Designing a Minibinder for a RES Family NAD+ Phosphorylase

The target is a RES family NAD+ phosphorylase from Micrococcaceae. Its site spans several strands, the adjoining loops and nearby helices, and the binder is an 80-residue miniprotein. All structures and binding effects here are calculated and would need checking by experiment.

Target sequence: MSYTGNDQKFSWIDPFQAESRRAGNRFDVPGGGVLYAASKAEGCFAETLARLRPSPAMSRLNFSEDPHHMPPGSIARDWRLQRRKYELQLIDPLPFVDVENRDTRSWMSRRMGVDLERFDIDAIDVDDIRGKDRLLTREVARRIYTATDDDGEPLYSGVRYMSRLGDYECWAIFDGTEVETYATHSIEHGDPDLQRIAQEYGLTLHR

Starting binder: MEYSKEEVKKYLEKIVKKFKKNFDEVEIGEVGDEVDYGGRKYPYPKFIVILRDDDVELVVYTPFTVIFVVEPYDAEELLK

The predicted pose of the binder on its target:
Amino acid sequence: MSYTGNDQKFSWIDPFQAESRRAGNRFDVPGGGVLYAASKAEGCFAETLARLRPSPAMSRLNFSEDPHHMPPGSIARDWRLQRRKYELQLIDPLPFVDVENRDTRSWMSRRMGVDLERFDIDAIDVDDIRGKDRLLTREVARRIYTATDDDGEPLYSGVRYMSRLGDYECWAIFDGTEVETYATHSIEHGDPDLQRIAQEYGLTLHR
Amino acid sequence: MEYSKEEVKKYLEKIVKKFKKNFDEVEIGEVGDEVDYGGRKYPYPKFIVILRDDDVELVVYTPFTVIFVVEPYDAEELLK
């Protein structure tokens, strides 16, 4: 059909889906766009391939040496052909809030106060930030997104976080932050970052 | 895309001025000019900005480096 050519796509969640604990991305802001990036291409592959991993239970149940079953974790060639690897640079960004930092979490917990009761927690810990409950992480993102200085200008360009799948540094970048695309690359079967993540996750990349 | 030392200094001064309106203390910490991460070296002028309010610290980062995105695009035309 057509090649769009859009190199920067912001993730959007409508207000109805923002009420879901599992829909959308971790730091989506209702009514605003968020671009998700990583400091390394490995991190991008880790995040995009994570849902394709075979579960430990399914792996044990389905992969006793039966030759008639396709292994879970088979990734069609089409997956990489439909995707591109982009290298971006932020232009004059505002700072990013580091939600992995213990002092940041303490600060946010104090500012949220009794509002934490909506999430059944007394304070935000790393398990809350890395958990599956999108309601909490979206409220954190919303508060960061709407924070302004005395002139009403935004304070922050987004959130720095770690992939819940490892030590990959990631950035949730709020709409309004200017980005420039340095390079766009096809994703080759032999891409060393892709291969490393596939091996780590037990994925089979079909040629 | 490279930033001169003067451009970085001007940027950091702007950040300090902006955040001192909202926080009791603003401290600029540097992560370093080059970072070894995952066995690879990056030119890595990240700056840690530490913001203090009532003995509670908020830590933020300011990235100047290249970052990566992997996203779909319409590949049907290319697969024909």
């Amino acid at each position: 059909m057509s090649y769009t050519g859009n190199d920067q796509k912001f993730s959007w969640i409508d207000p109805f889906q923002a009420e879901s604990r599992r829909a959308g991305n971790r730091f989506d802001v209702p009514g605003g766009g968020v671009l998700y990036a990583a400091s390394k291409a490995e991190g991008c592959f880790a995040e995009t391939l994570a849902r394709l991993r075979p579960s430990p239970a399914m792996s044990r149940l389905n992969f006793s040496e039966d030759p008639h079953h396709m292994p879970p974790g088979s990734i069609a060639r089409d997956w990489r052909l439909q995707r591109r690897k982009y290298e971006l640079q932020l232009i004059d960004p505002l700072p990013f809030v580091d939600v992995e930092n213990r002092d940041t979490r303490s600060w946010m917990s104090r500012r949220m106060g009794v509002d934490l009761e909506r999430f059944d927690i007394d304070a935000i810990d790393v398990d809350d930030i890395r958990g599956k409950d999108r309601l909490l992480t979206r409220e954190v993102a919303r508060r960061i997104y709407t924070a302004t200085d005395d002139d009403g200008e935004p304070l922050y360009s987004g959130v720095r976080y770690m992939s819940r799948l490892g030590d990959y540094e990631c950035w949730a970048i709020f709409d309004g932050t200017e980005v420039e695309t340095y390079a766009t690359h096809s994703i080759e079967h032999g891409d060393p970052d892709l291969q490393r993540i596939a091996q780590e996750y037990g994925l089979t990349l079909h040629r | 895309m490279e930033y001169s030392k003067e451009e970085v200094k001007k940027y950091l001064e702007k950040i300090v001025k902006k955040f001192k309106k909202n926080f009791d203390e603003v401290e600029i910490g540097e992560v370093g000019d080059e970072v070894d991460y995952g066995g690879r070296k990056y030119p890595y002028p990240k700056f840690i900005v530490i913001l203090r309010d009532d003995d509670v610290e908020l830590v933020v980062y300011t990235p100047f480096t290249v970052i990566f995105v992997v996203e779909p695009y319409d590949a049907e035309e290319l697969l024909k």

Each candidate adds mutations to the working design, the best binder so far. They arrive in groups, so individual effects can only be inferred.

1. How does E57Y/L58Y/V70R affect the binder's recognition of the target? Prediction: recognition suffers badly. No reliable bound arrangement emerges. Binder L58 originally lies against target T104, W107 and Y156, and V70 against C44 and F45. Added bulk or charge may disturb these patches, while Y57 replaces an acid near target D103.

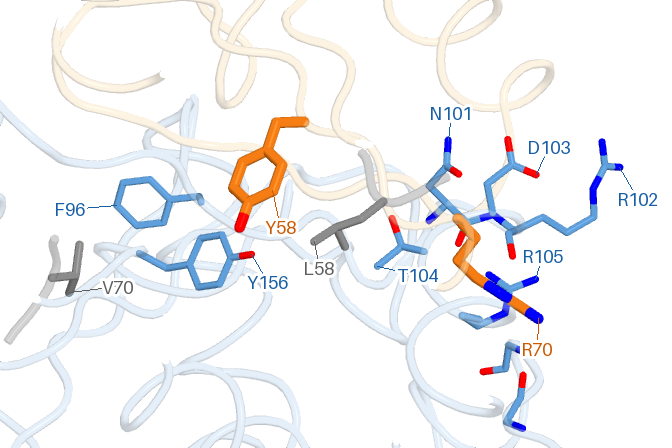
V70R and L58Y overlaid on the earlier pose near target D103, T104 and Y156, with old side chains gray, new ones orange and target residues blue. Dashes in these pictures mark polar contacts in a single prediction; the text goes by what most predictions agree on, which may be fewer bonds.

2. If built, would Y42T/V60I/L79F beat the working design at binding? Prediction: probably not; it would fall short. In the binder's third strand, I60 keeps valine's contacts with target P95, F96, V97 and Y156. Binder F79 reaches target T48, and position 42 stays out of contact. The binder shifts, but the contacts reveal no clear cause for the loss.

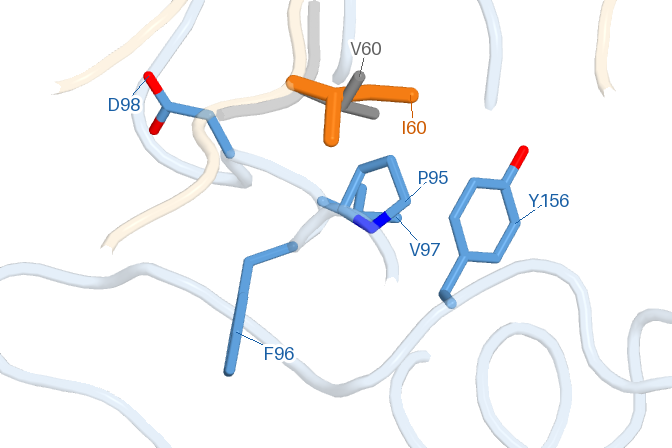
V60I beside target P95, F96, V97 and Y156.

3. How would V56E/Y61H/I67L change engagement with the target? Prediction: it strengthens engagement. Binder E56 forms salt bridges with target R110 and R111, where valine offered only nonpolar contact. H61 keeps its backbone pairing and adds a hydrogen bond to target D98, while L67 trades side-chain contact with target L88 for W171. Better-matched charge and polarity may explain the gain. This becomes the working design.

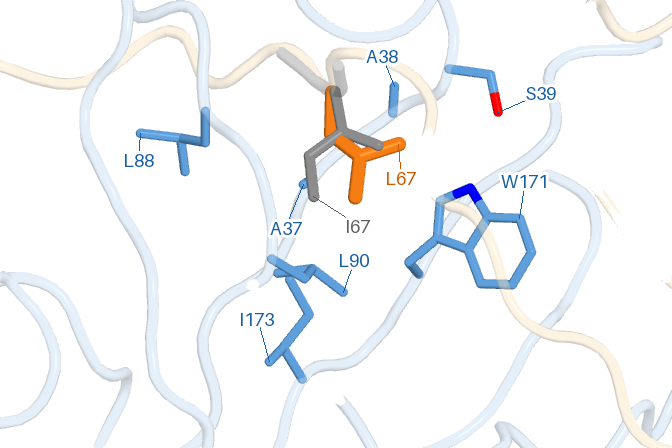
I67L among target A37, L88, L90 and W171.

4. After F23I/L67M/D74S, does the binder bind more or less avidly? Prediction: less avidly, it seems. Binder loop residue F23 rests against target W107, a contact isoleucine loses. M67 keeps leucine's partners, and position 74 remains unengaged. The missing aromatic contact may matter, though salt bridges to target D92 and D151 also disappear.

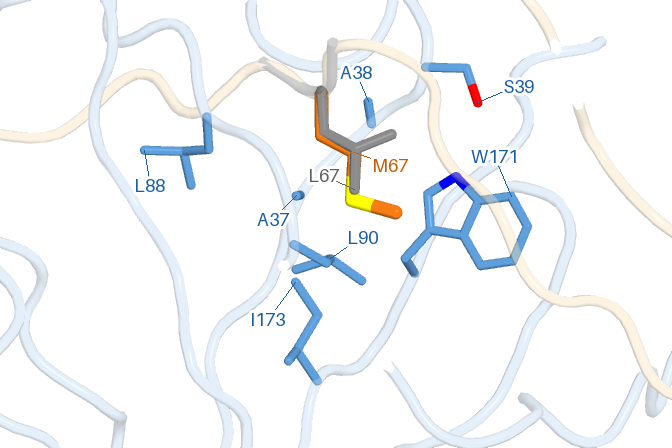
L67M near target A37, L90 and W171.

5. What does F19E/F23V/L58T do to recognition? Prediction: recognition suffers severely. In the binder's first helix, F19 covers target P95, L155 and Y156, whereas glutamate only grazes L155. V23 loses target W107, and T58 keeps W107 but loses T104. Stripping nonpolar surface from this hydrophobic patch is a likely cause.

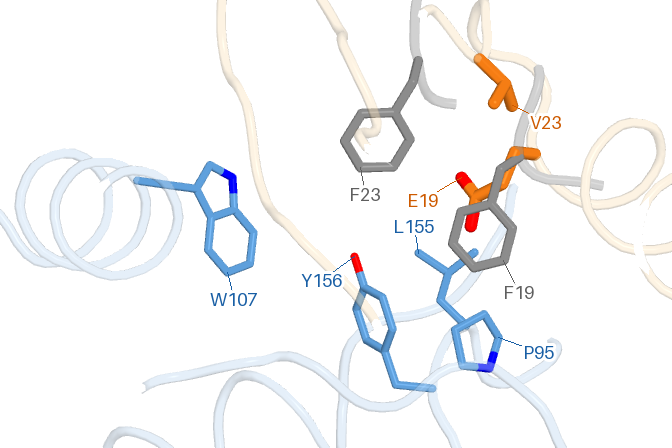
F19E and F23V facing target P95, W107, L155 and Y156.

6. Would an F23A/L67K/P72Q variant outbind the working design? Prediction: probably not; it would fall far short. Binder A23 loses target W107. In the fourth strand, K67 keeps its backbone pairing but gives up target A37, L90 and W171, surroundings that probably suit a charge poorly. Q72's new contacts with target N6 and Q82 evidently cannot compensate.

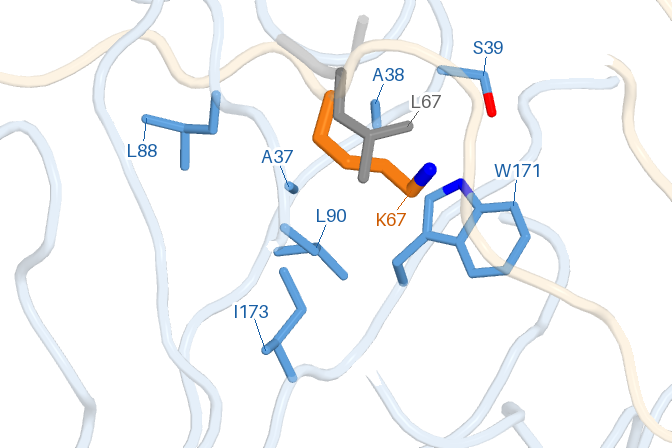
L67K with target A37, L88, L90 and W171.

7. How would Y11Q/T62V/F68Y alter engagement? Prediction: it strengthens engagement. Binder Q11 hydrogen-bonds to the backbone of target D92 as well as P93. V62 settles against target P93 and P95, where threonine only brushed P95, and Y68 keeps phenylalanine's contacts. A closer fit to this proline-bearing loop may outweigh the lost salt bridge from binder K14 to target D92. These mutations join the working design.

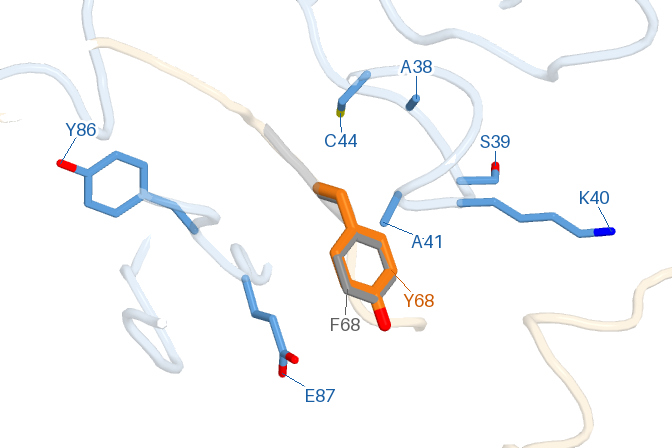
F68Y alongside target A38, S39, K40, A41 and E87.

8. Is binding more or less avid after D36Q/E57A/V70L? Prediction: apparently neither. Binder A57 removes a like charge beside target D103, and L70 keeps target C44 and F45 while reaching T48, W79 and I187. Q36 loses a marginal contact with target K40. The seemingly helpful chemistry brings no net gain, and the working design stands.

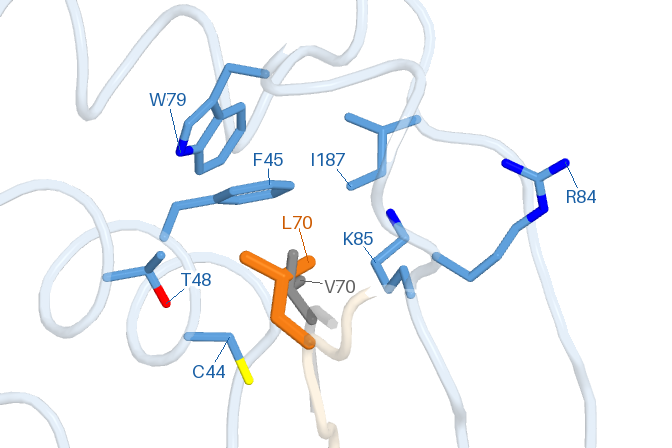
V70L among target C44, F45, T48, W79 and I187.

9. How is recognition affected by L58Y/V70T/Y73K? Prediction: recognition suffers. Binder Y58 adds a hydrogen bond to target Y156, but neighboring F23 loses target W107. The more polar T70 loses target C44 and F45, and K73 puts a positive charge beside target R84. Lost packing and repulsion could both contribute.

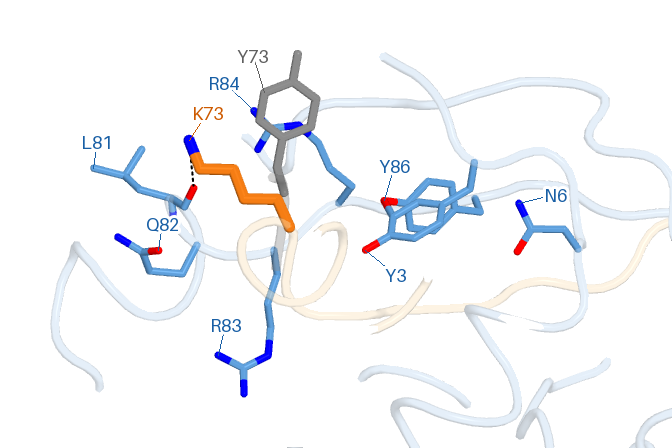
Y73K near target Q82, R83 and R84.

10. Assuming Y3F/V59W/L78Q were built, would it bind better than the working design? Prediction: probably not; they would be even. Without its hydroxyl, binder F3 loses hydrogen bonds to the backbone of target L90 and D92, but touches I91. W59 keeps valine's contacts, which are largely through the backbone and so may tolerate the bulk. Position 78 stays off the interface.

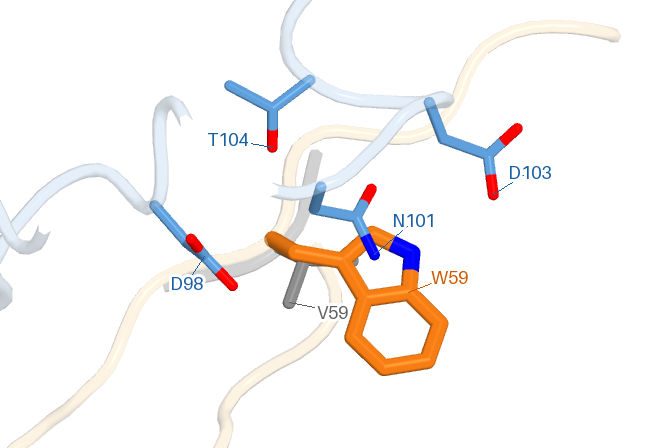
W59 from the V59W mutation beside target D98, N101 and T104.

11. What would R40L/D55G/V70F do to engagement? Prediction: it leaves engagement about the same. Binder F70 keeps target C44 but now meets Y36, A37 and A38, while the strand's end loses its pairing with target R84 and Q82. L40 reaches target D167, and G55 loses a faint contact with R110. The rearrangement seems to trade one set of contacts for another.

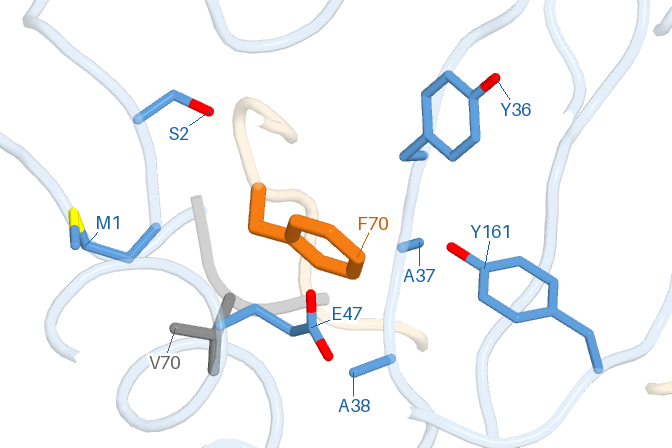
V70F near target Y36, A37 and A38, with the old binder overlaid on the new pose.

12. After V60P/E71D/E77F, is the target bound more or less avidly? Prediction: far less avidly, it seems. The complex has no dependable arrangement. Binder V60 had rested against target P95, F96 and V97, between residues that pair with the target's backbone, and proline could distort that strand. D71 shortens a residue paired with target R84, while position 77 had no steady partner.

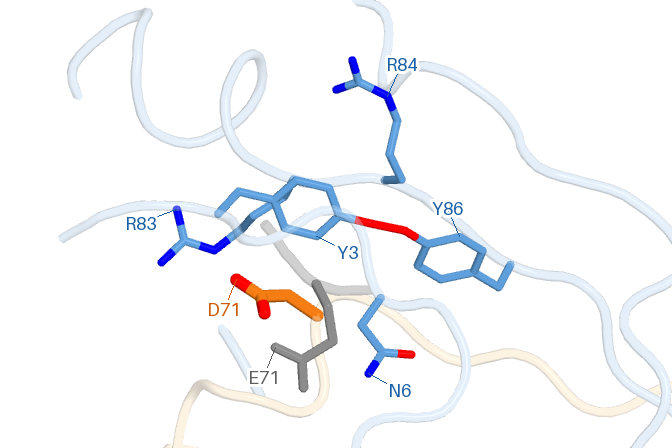
E71D near target N6, R83 and R84.

13. What effect does K18R/K21L/P63V have on recognition? Prediction: recognition suffers. Binder R18 keeps the salt bridge to target D149 and gains a bond to E153's backbone, but loses L94. L21 cannot bridge to target D151, and V63 keeps W171 but loses F96. Both the lost charge pair and the reduced packing may count.

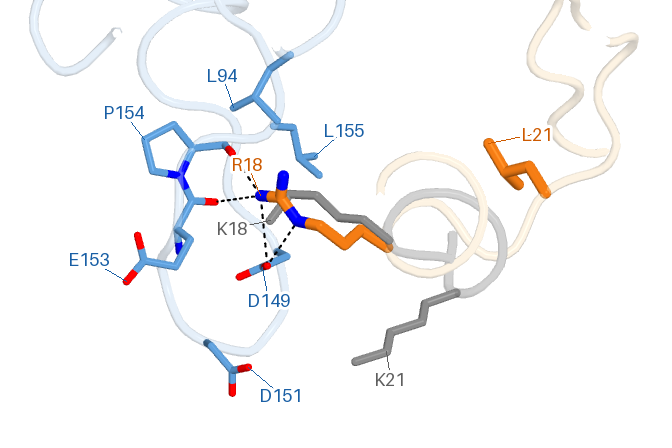
K18R and K21L facing target L94, D149, D151 and L155.

14. Would Y37T/P72F/L78M surpass the working design at binding? Prediction: probably not; they would be level. Binder F72 exchanges a backbone hydrogen bond to target N6 for contact with Q82 and R83. T37 gives up a slight touch on target S39, and M78 has no partner. These positions appear peripheral.

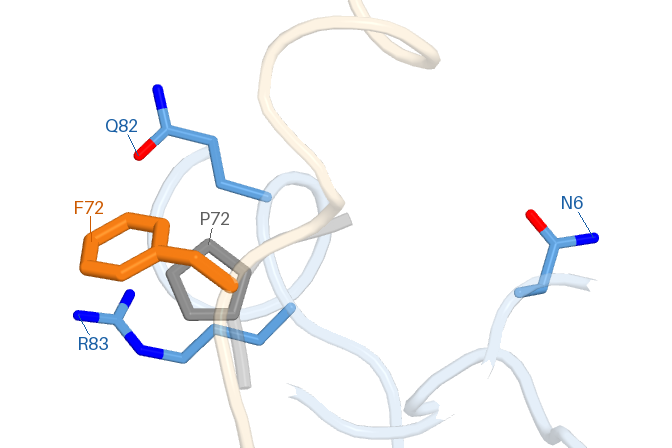
P72F beside target N6, Q82 and R83.

15. How would engagement respond to L58N/F64M/Y68W? Prediction: it weakens. Binder N58 hydrogen-bonds to target Y156, but loses leucine's packing there and at T104. M64 still touches target P93, and W68 trades S39 for H185. Replacing leucine's nonpolar contact is a plausible cost, although the other mutations may share in it.

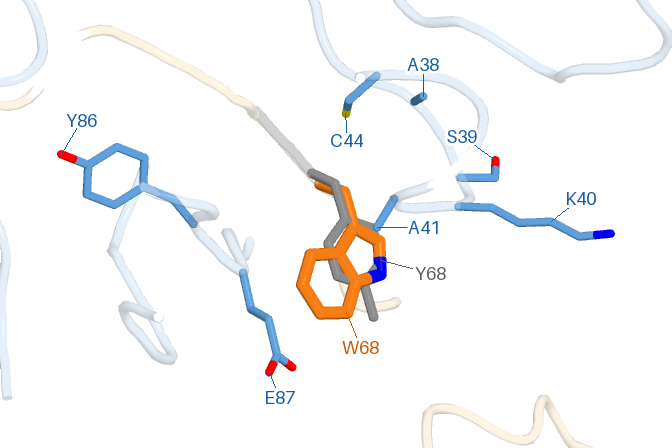
Y68W near target S39, K40, A41 and E87.

16. Does G38Q/V62L/V66Y make binding more or less avid? Prediction: apparently neither; binding looks unchanged. Binder L62 adds target L94 to its proline contacts, Y66 moves from target E87 to Q89 and Y182, and position 38 stays unengaged. Larger side chains seem to fit here without adding an advantage.

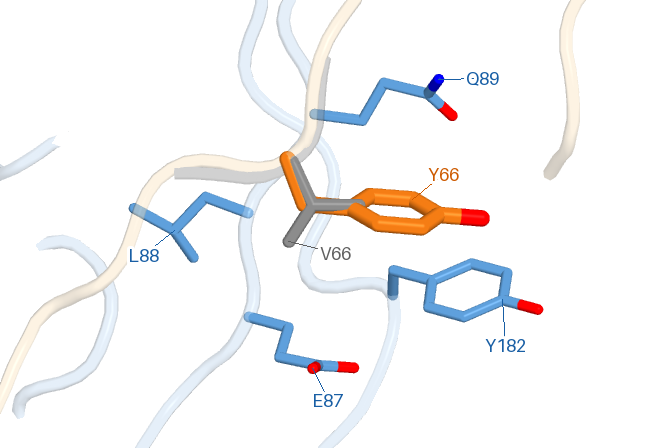
V66Y with target E87, Q89 and Y182.

17. How does recognition fare with K18Q/L67M/E77M? Prediction: it looks essentially the same. Binder Q18 replaces the salt bridge to target D149 with a hydrogen bond, while K21 picks up that bridge, perhaps compensating. M77 touches target K9. M67 again keeps leucine's contacts, suggesting that candidate 4's loss lies with its other mutations.

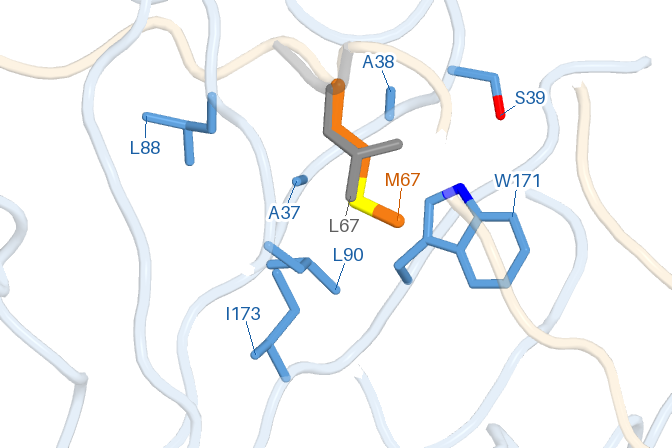
L67M against target A37, L90 and W171.

18. If built, would E57H/T65M/P72Q outdo the working design at binding? Prediction: probably not; they would be even. Binder H57 turns a like-charge encounter with target D103 into a hydrogen bond, and M65 reaches W171. Q72 loses the bond to target N6 and only skims Q82 and R83. Small gains and losses may cancel.

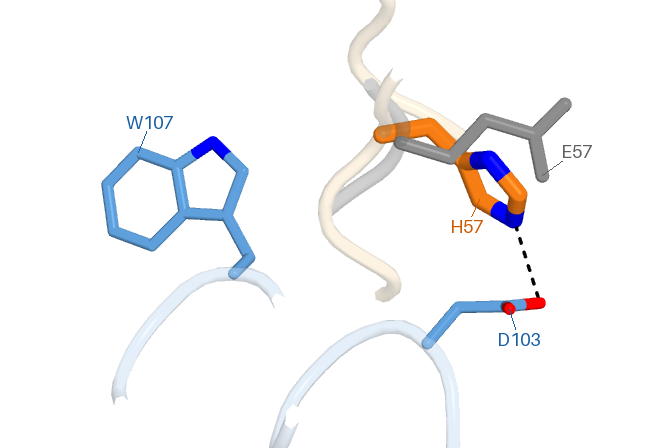
E57H near target D103 and W107.

The best design overall is candidate 7, carrying Y11Q/V56E/Y61H/T62V/I67L/F68Y. It has a confidently modelled interface and is predicted to bind far better than the starting binder.

Final binder: MEYSKEEVKKQLEKIVKKFKKNFDEVEIGEVGDEVDYGGRKYPYPKFIVILRDDDEELVVHVPFTVLYVVEPYDAEELLK

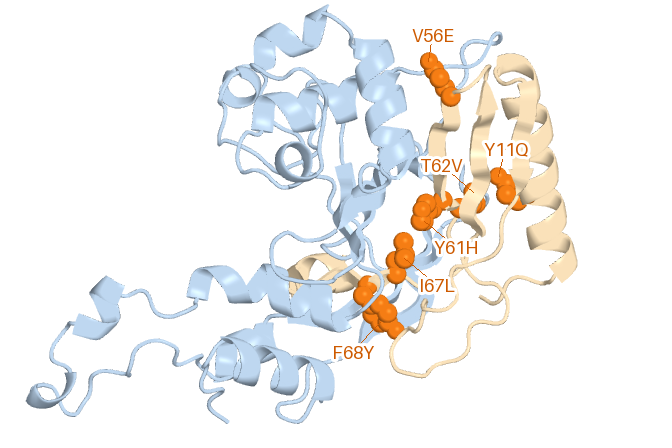
The final complex, with the target pale blue, the binder pale orange and side chains that differ from the start as orange spheres.

What does this target want from a binder? The predictions favor two strands that pair with its backbone: binder 59 and 61 with target D98 and F96, and binder 67 to 73 with target A38 and the Q82–L88 stretch. Around these, they favor hydrophobic side chains. Binder F19, F23 and L58 cover the target's P95, W107, L155 and Y156, while V60 and V62 follow its P93–V97 loop. Leucine or methionine suits binder position 67, an aromatic ring such as tyrosine suits 68, and a nonpolar residue suits 70.

Among polar groups, the predictions favor binder E56 by target R110 and R111, H61 by D98, Q11 by the D92–P93 backbone, and K21 with lysine or glutamine at 18 by the acidic D149–D151 loop. Binder positions 57, 59, 66 and 72 appear more permissive.

Every candidate that replaces binder F23, L58 or V60 is predicted to bind worse, though always with other mutations present. The predictions also argue against proline at 60, charge at 19, 67 or 70, and lysine at 73 beside target R84.